# Reviewing a minibinder against a bacterial toprim domain-containing protein

The target is a toprim domain-containing protein from Bacteria, and the chain shown may be one domain of it: MEKNYPFTGTGNLKNFVKGLSKINILNKILVILDNDTAGKSVYNDIKKIDLPNNLKIITLPNYKDFDNFKCKGPQGNSIENINGKAVSIECFLDHSSIDDEIYVRWTGFNNKLIQYQGNIEPKNLLIKSFHQYYKQEYDFTKLKYLIDYILESWISN

The binder is a 64-residue minibinder, and its starting sequence is: MSSSSSSGDDPILVYVDKDGRPSVAAIPEDSVDRESLLEVLYEFASGDNHSRAAEELRRILRRQ

Predicted structure:
């Protein structure tokens, strides 16, 4: 096998961390996971490994507006706390910038964490609206919170 | 001495999505600020960086 990328093959992030130990990379590395079921599962697995001192791993932050969020699933519509279950970067975009209904769809159940995985919809429209309006009129409140969180994580050692 | 302009030591931001697919960006240390992070996060969210993640990481590691 030629030069392996840290993210190839099974065990994705675990293989990445092991690879870093073998090549003595000096760069400071910040790994960001979604604040959702999949991200929690990966985070819990990675915490069991001795991480290189130049690597820090975080999840996206909880945010108060996500405590009571519109959701759709097999049991119908609901208002639920999506922190830890369905928070991705798109959650921090300006939701008022599109006319479409914005909601989390529950997609699968994780038997180990005993919770659903959710995904915010519609991601494509949220991203498209950012491209179109971010230089004109756009609410950066949530994005600013996210960016400040990442900056604090990066700067503090 | 706090000055850092070495591209070989640039901070690396990695975003891993729910499918385990990485997005990778190296950010010059003097450009770790709100606007640079906004651009990188948006690129990660749009998903355009996945095919480039392997190339970008290879480029970064080659500098070592």
């Amino acid at each position: 096998m030629e030069k392996n990328y840290p993210f190839t093959g099974t065990g994705n992030l675990k293989n990445f961390v092991k690879g870093l130990s073998k090549i003595n990379i000096l760069n400071k590395i910040l790994v960001i996971l979604d604040n959702d079921t999949a991200g929690k599962s990966v985070y819990n697995d990675i915490k069991k490994i001795d991480l290189p001192n130049n690597l820090k791993i975080i999840t996206l932050p909880n945010y108060k507006d996500f405590d009571n969020f519109k959701c759709k699933g097999p049991q119908g519509n609901s208002i639920e706390n999506i922190n830890g279950k369905a928070v991705s970067i798109e959650c921090f975009l300006d939701h008022s910038s599109i006319d479409d209904e914005i909601y989390v769809r529950w997609t699968g159940f994780n038997n180990k964490l005993i919770q659903y995985q959710g995904n915010i919809e519609p991601k494509n429209l949220l991203i498209k609206s950012f491209h179109q309006y971010y230089k004109q009129e756009y609410d950066f409140t949530k994005l600013k919170y996210l960016i400040d969180y990442i900056l604090e994580s990066w700067i503090s050692n | 001495m706090s000055s850092s302009s070495s591209s070989g030591d640039d901070p690396i931001l990695v975003y891993v999505d729910k499918d385990g697919r990485p997005s990778v960006a190296a950010i010059p240390e003097d450009s770790v600020d709100r606007e640079s992070l906004l651009e990188v996060l948006y690129e990660f969210a749009s998903g355009d960086n996945h095919s480039r993640a392997a190339e970008e990481l290879r480029r970064i590691l080659r500098r070592q």

The site combines a target strand, Ile29 to Leu33, with a largely greasy surface built from several helices. Phe16 and Leu20 lie on one side of it, and Phe130, Leu143, Ile147, Ile150 and Trp154 on the other. Polar and charged groups sit among them, including Asn27, Asp34, Lys144 and Asp148. The binder lays its own first strand, residues 12 to 16, along the target strand, and its first helix, from residue 34 onward, covers the helical surface.

Both the structures and the outcomes described here come from computational prediction, judged at the binding interface, and nothing has been measured. Each mutant is built from the template, the best design so far, and compared with it. A mutant that ranks better becomes the next template; otherwise the template stands.

1. The first mutant is Y15W/V32I/L38K, and it brings a large predicted loss, so the template stands. In the template, binder Tyr15 packs on target Ile32, Asp34 and Ile89 and hydrogen-bonds to Asp34. Val32 rests on Trp154, and Leu38 sits against Phe130, Leu143 and Ile147. The mutant cannot be placed with confidence, so it has no new contacts to read. A charged lysine among the greasy partners of Leu38 is a plausible problem, but the three swaps are not separated.

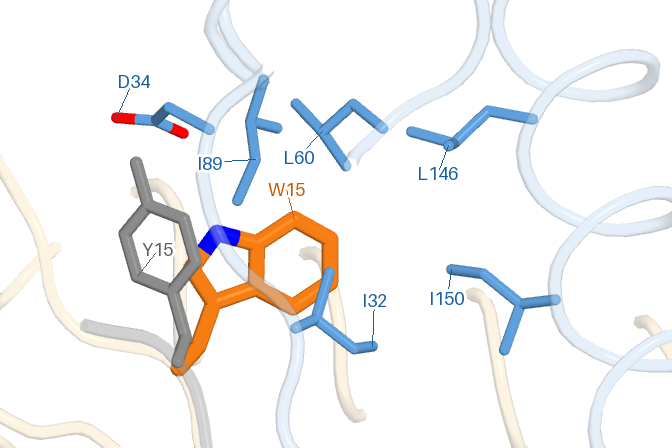
Close-up of Y15W with target residues Ile32, Asp34 and Ile89; the old side chain is gray, the new one orange and the target's residues blue. Only one of the repeated predictions is pictured each time, with dashes for its possible hydrogen bonds; the description keeps to bonds found in a majority of the models.

2. Y15V/L38I/I60D is expected to hurt, by a plain margin, and is not carried forward. The binder shifts on the target. Val15 now packs on Phe16 and Val31 and pairs through its backbone with Leu30 and Ile32, contacts that belonged to Val14. The hydrogen bond from Tyr15 to Asp34 is gone, Ile38 keeps only Ile147, and Asp60 finds no steady partner. Valine cannot replace tyrosine's polar contact, which may contribute to the loss, though the swaps came together.

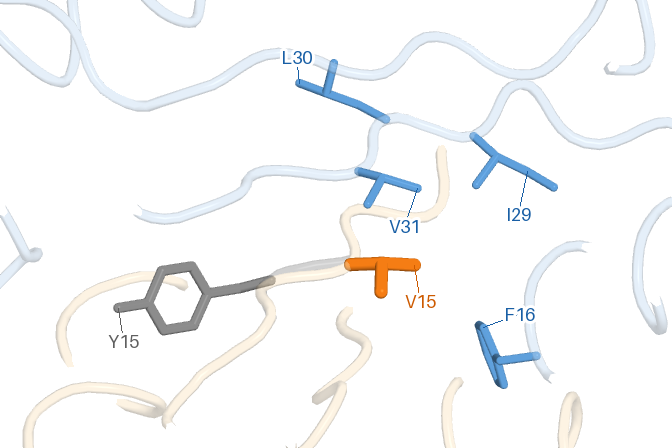
Close-up of Y15V, the old binder laid onto the new pose, with target residues Phe16, Ile29, Leu30 and Val31.

3. For V14T/V32A/L38Y, predicted affinity falls sharply, and the template is unchanged. Val14 lies in the binder strand, packing on Phe16 and Val31 while its backbone bonds to Leu30 and Ile32. Val32 touches Trp154, and Leu38 covers Phe130, Leu143 and Ile147. No trustworthy pose emerges for the mutant. Threonine is more polar than valine and alanine is smaller, so both probably suit greasy neighbors less well, but the share of each swap is unknown.

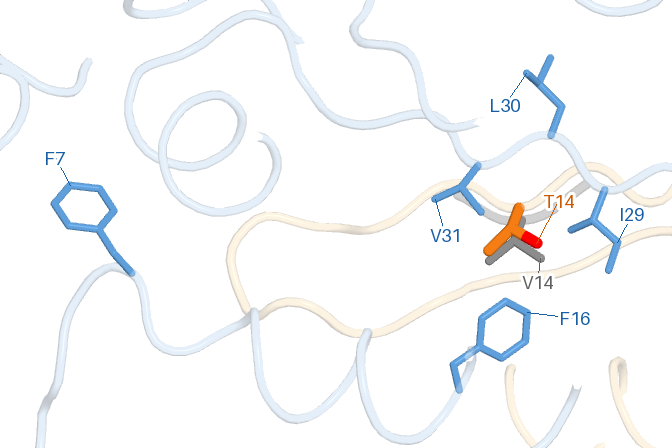
Close-up of V14T with target residues Phe7, Phe16, Ile29, Leu30 and Val31.

4. A54M, a single swap in the binder's second helix, leaves predicted affinity about where it was, so the template stays. Ala54 has no steady target contact. Met54 reaches Pro6, and nearby Leu57 gains packing on Phe16. The longer side chain evidently finds something to touch, yet the contacts do not explain why this fails to register as a gain.

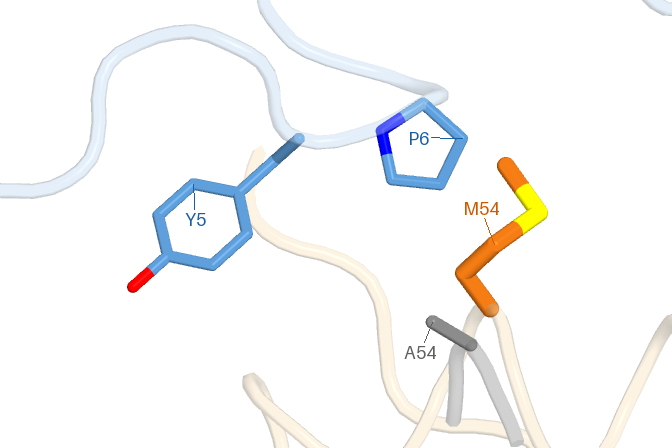
Close-up of A54M with target residues Tyr5 and Pro6.

5. With L13K/D19H the prediction is a large loss, and neither swap is kept. Leu13, in the binder strand, packs on Leu30, Ile32 and Trp154, whereas Asp19 only grazes Asn12. The mutant has no reliable pose. Placing a positive charge among three nonpolar partners is the likelier cause, although D19H was not tested apart from it.

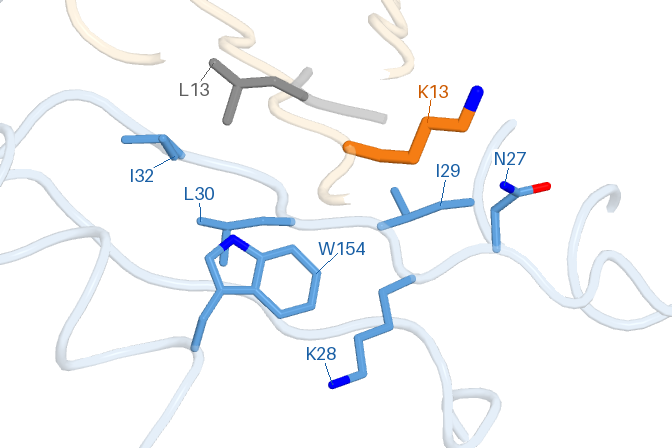
Close-up of L13K with target residues Leu30, Ile32 and Trp154.

6. R34N/L61G is predicted to be neutral, and the template remains. Arg34, in the first helix, forms a salt bridge with Asp148 but also lies close to the like-charged Lys144. Asn34 has only faint contact with Lys144, Ile147 and Leu151. Gly61 likewise loses most of Leu61's packing on Ile23 and Ile25, while Leu57 gains Phe16 and Ile60 gains Ile25. Losing an attraction and a repulsion together may roughly cancel at position 34.

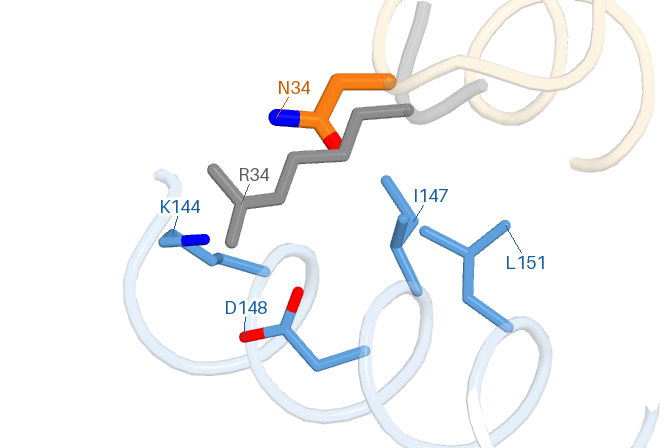
Close-up of R34N with target residues Lys144, Ile147, Asp148 and Leu151.

7. Y42R, made alone, gives a predicted gain and becomes the new template. Tyr42 packs on Ile127, Phe130 and His131 and hydrogen-bonds to His131. Arg42 gives up Ile127 but holds Phe130 and His131, adds packing and a hydrogen bond to Tyr134, and bonds to His131 through its backbone. Glu39 also gains a hydrogen bond to Tyr134, and Leu57 packs on Phe16. Contacts from Ile27 to Trp154 and from Gln64 to Asn27 disappear. Arginine's long, polar side chain probably suits this mixed aromatic and polar patch.

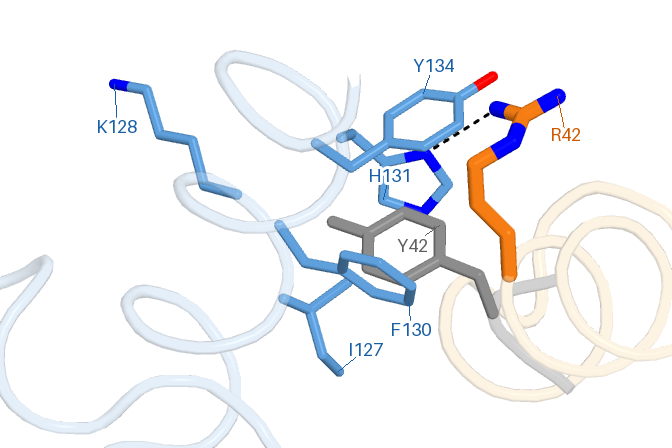
Close-up of Y42R with target residues Ile127, Phe130, His131 and Tyr134.

8. V16S/G20P/E39D is expected to hurt badly, leaving the Y42R template in place. Val16 pairs with Ile32 through its backbone and packs on Leu33, Gly20 lies near Gly9, and Glu39 hydrogen-bonds to Tyr134. None of this can be followed into the mutant, which has no dependable pose. Proline's rigid ring may disturb the second strand, but the serine and the shorter acid are equally open to suspicion.

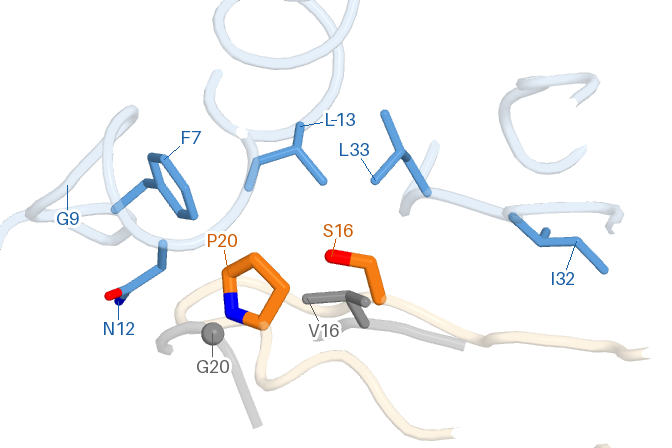
Close-up of V16S and G20P with target residues Phe7, Gly9, Ile32 and Leu33.

9. In D10N/I12L, predicted affinity is essentially level, and the template carries on without either swap. Residue 10 keeps its backbone hydrogen bond to Asn27, which does not depend on the side chain. Leu12 repeats the contacts of Ile12: packing on Asn27 and Ile29, and backbone pairing with Lys28 and Leu30. The one listed loss is Val14's packing on Phe16. Leucine and isoleucine are similar in size and greasiness, which fits the flat result.

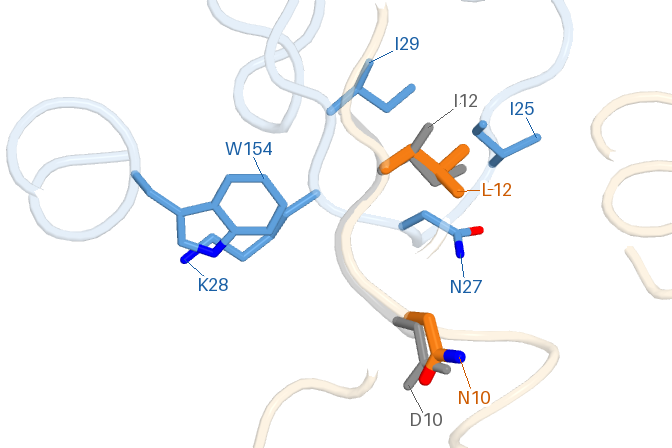
Close-up of I12L and D10N with target residues Asn27, Lys28 and Ile29.

10. L13Q/K18R/I60F is a heavy predicted loss, and the template is retained. Leu13 again starts out packed on Leu30, Ile32 and Trp154. Lys18 hydrogen-bonds to Tyr5 and packs on Asn119, while Ile60 has no steady contact. The mutant's pose cannot be trusted. Polar glutamine, like lysine before it, is a poor match for Leu13's nonpolar surroundings, a likely but unisolated reason.

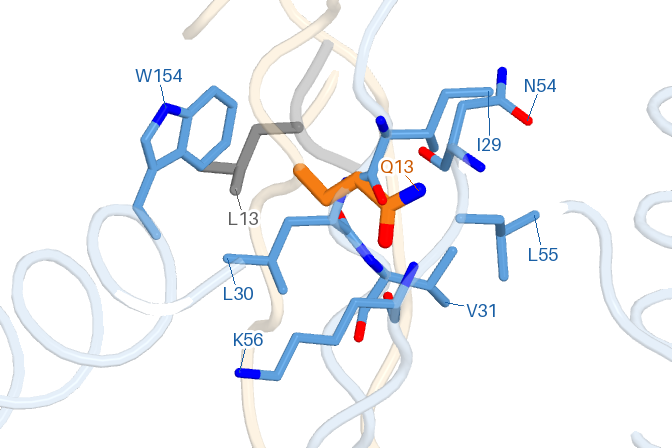
Close-up of L13Q, the variant laid onto the earlier design's pose, with target residues Ile29, Leu30, Val31 and Trp154.

11. I12V/K18R is expected to help, and both swaps enter the template. Val12 keeps its backbone pairing with Lys28 and Leu30 and its packing on Asn27, but loses Ile29. Arg18 exchanges the bond to Tyr5 for one to Asn119 and also packs on Lys123, a like charge. Ile27 regains Trp154. Arginine's extra hydrogen bond may contribute, but the pair cannot be split.

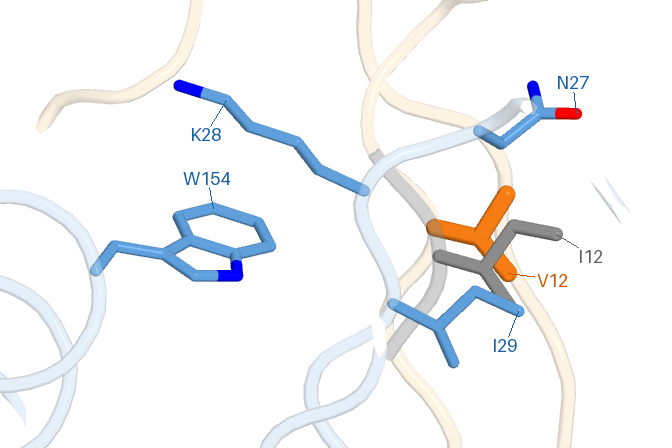
Close-up of I12V with target residues Asn27, Lys28 and Ile29.

12. Y15I, tested alone, sends predicted affinity down by a large margin, so Tyr15 stays in the template. As with valine, the binder shifts: Ile15 packs on Phe16, Ile29 and Val31 and pairs with Leu30 and Ile32. The hydrogen bond to Asp34 is lost, as are the backbone bonds from Gly8 and Asp10 to Asn27. A purely nonpolar side chain cannot make the polar contact with Asp34, which probably helps hold the strand in place.

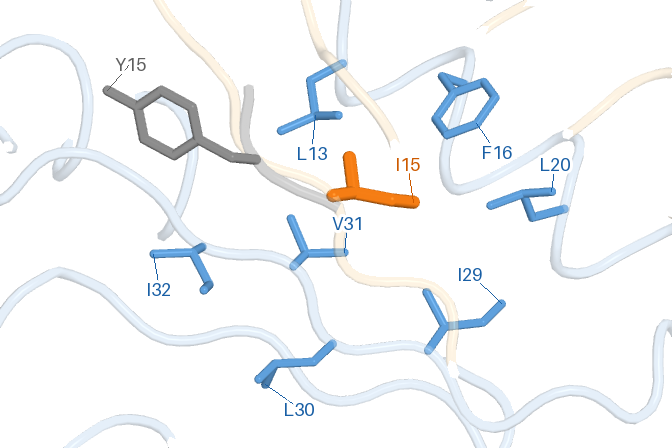
Close-up of Y15I with target residues Phe16, Ile29, Leu30, Val31 and Ile32.

13. V12A, another single swap, also carries a large predicted loss, and Val12 stays. Ala12 retains the backbone pairing with Lys28 and Leu30 but no longer packs on Asn27. Contacts fade elsewhere too: Leu13 with Ile32, Ile27 with Trp154, and Ser46 with His131. Alanine is probably too small to cover this edge of the site.

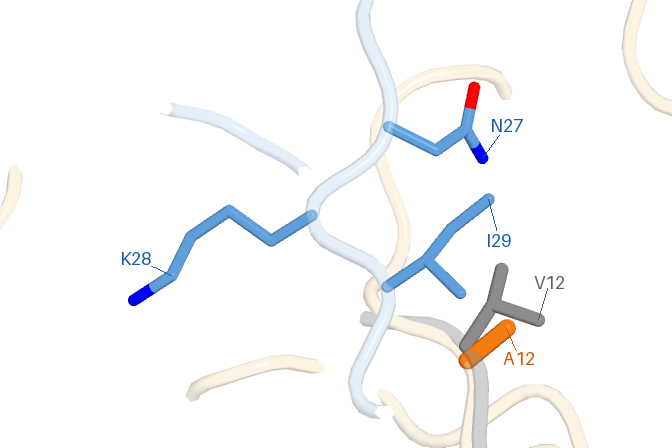
Close-up of V12A with target residues Asn27, Lys28 and Ile29.

14. With D9R/E29R/A54M there is a predicted gain, and all three swaps join the template. Asp9 barely meets Asn27, whereas Arg9 packs on Leu26 and Asn27. Residue 29 has no steady contact before or after. Met54 now packs on Tyr5, and the side chain of Gln64 bonds to the backbone of Asn24. Gly8's bond to Asn27 and Ser46's contact with His131 are lost. The longer side chains at 9 and 54 may help by reaching more of the target, but no swap can claim the gain.

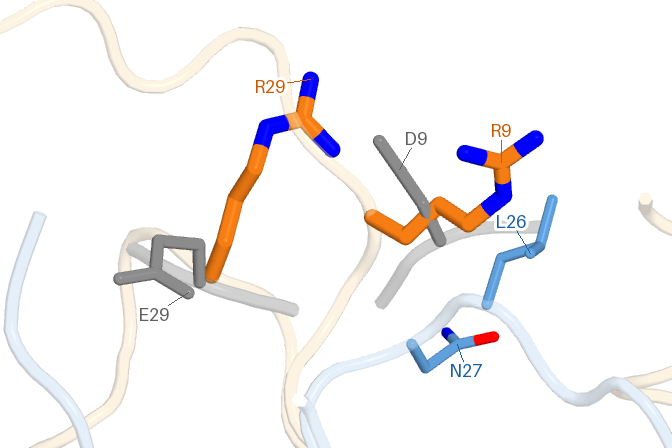
Close-up of D9R and E29R with target residues Leu26 and Asn27.

15. For R18K/D33N/A45L, predicted affinity rises, and the mutant becomes the template. Lys18 gives up Arg18's salt bridges with Asp34 and Asp36 and its bond to Asn119, packing instead on Gln117 and Asn119, away from Lys123. Residue 33 only brushes Leu151 in either form. Leu45 turns Ala45's faint contacts into packing on Ile89, Glu90, Leu93, Ile127 and Phe130, and Met54 picks up Phe16. The larger nonpolar side chain at 45 is the likeliest contributor, though it is not isolated.

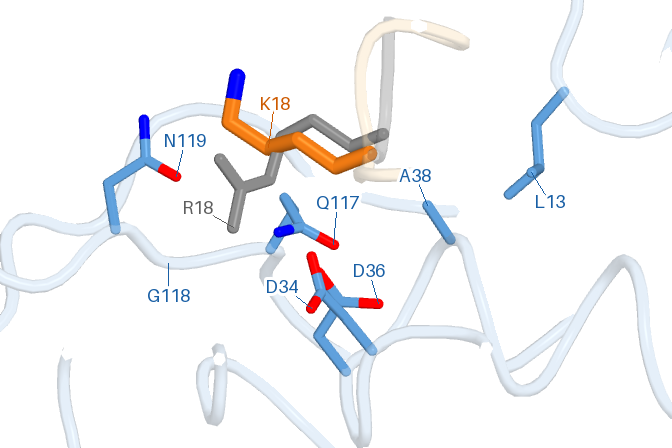
Close-up of R18K with target residues Asp34, Asp36, Gln117 and Asn119.

16. D10Q/V14E/N33S is predicted to be far weaker, so the template holds. Gln10 keeps the backbone bond to Asn27, and Ser33 touches Leu151 as lightly as before. Glu14 still pairs with Leu30 and Ile32 and packs on Val31, but loses Phe16 and Leu20. Val16 and Pro22 also come away from Phe16. A negative charge is ill suited to this nonpolar pocket, the probable main cause given how little changes at 10 and 33.

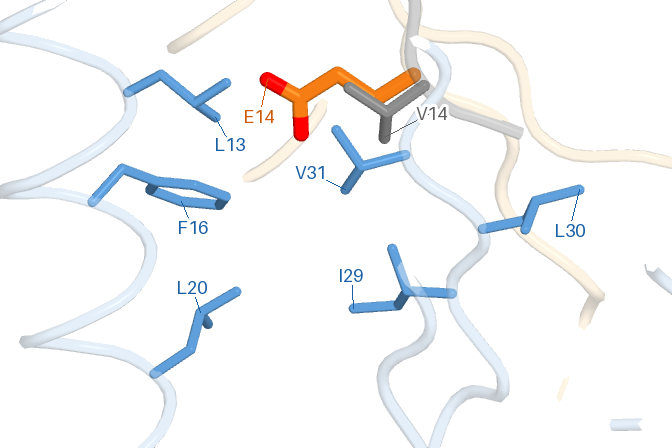
Close-up of V14E with target residues Phe16, Leu20, Leu30 and Val31.

17. Y15H/L45M makes no real difference to predicted affinity, and the template keeps Tyr15 and Leu45. His15 still packs on Ile32 and Ile89 and still hydrogen-bonds to Asp34. Met45 holds Ile89, Leu93, Ile127 and Phe130, losing only Glu90, while Met54 drops Phe16. Histidine is also aromatic and polar, which may be why it can stand in where valine and isoleucine lose the Asp34 contact.

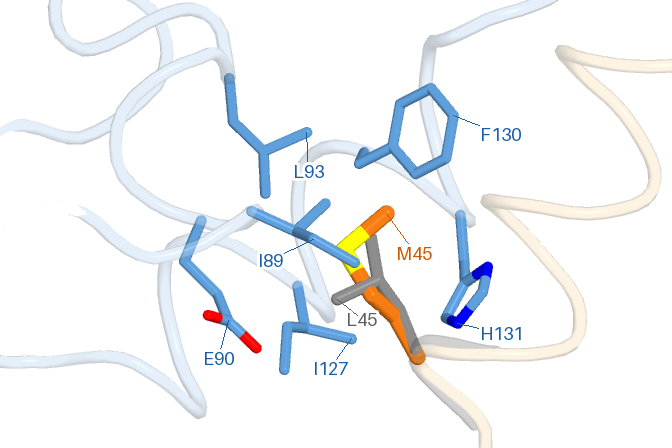
Close-up of L45M with target residues Ile89, Glu90, Leu93, Ile127 and Phe130.

18. R9D/P11L/M54A is expected to hurt, a plain loss, and the template is unchanged. Asp9 slips back to a faint touch on Asn27, and Ala54 loses Phe16. Leu11 keeps Trp154 and adds Lys28, yet Leu13 no longer packs on Ile32 or Trp154. Shorter side chains at 9 and 54 probably cover less of the target, but the role of P11L remains open.

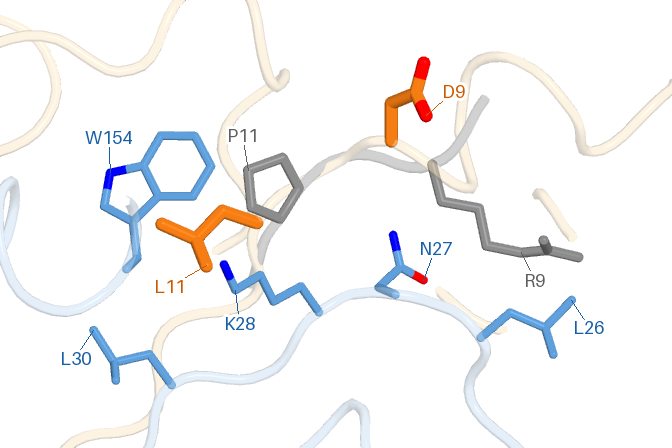
Close-up of P11L and R9D with target residues Leu26, Asn27, Lys28 and Trp154.

The overall best is therefore the R18K/D33N/A45L mutant, predicted to be far better than the starting design. It differs from the start by D9R, I12V, E29R, D33N, Y42R, A45L and A54M, with residue 18 back to its original lysine: MSSSSSSGRDPVLVYVDKDGRPSVAAIPRDSVNRESLLEVLREFLSGDNHSRAMEELRRILRRQ

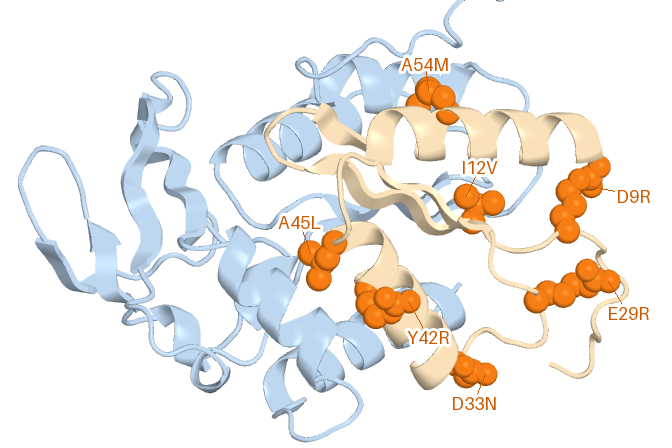
The whole final complex, with the target pale blue, the binder pale orange and the side chains that differ from the start shown as orange spheres.

What this target wants, as far as the predictions show, begins with the binder strand. Position 12 favors a medium-sized nonpolar side chain: valine, isoleucine and leucine all serve, while alanine alone costs a great deal. Position 13 favors leucine against Leu30, Ile32 and Trp154, and position 14 favors valine against Phe16, Leu20 and Val31. Polar or charged replacements at both accompany large losses, though always alongside other swaps. Position 15 favors an aromatic side chain that can also hydrogen-bond to Asp34. Tyrosine does this and histidine appears to, whereas isoleucine alone is strongly disfavored.

On the first helix, the predictions favor leucine at 38, where lysine, isoleucine and tyrosine all appear in losing combinations. Arginine at 42 is the clearest single gain, meeting Phe130, His131 and Tyr134. A large nonpolar residue at 45, leucine or methionine, covers Ile89, Leu93, Ile127 and Phe130. Position 34 looks tolerant, since asparagine there came at no net cost alongside L61G.

Around the edges, arginine at 9 and methionine at 54 are favored more tentatively, because they gained and lost in company, and A54M alone changed nothing in the starting design. Lysine and arginine both appear workable at 18. The things to avoid are charge or added polarity facing the greasy surface, a side chain cut short at 12, and an aliphatic residue at 15.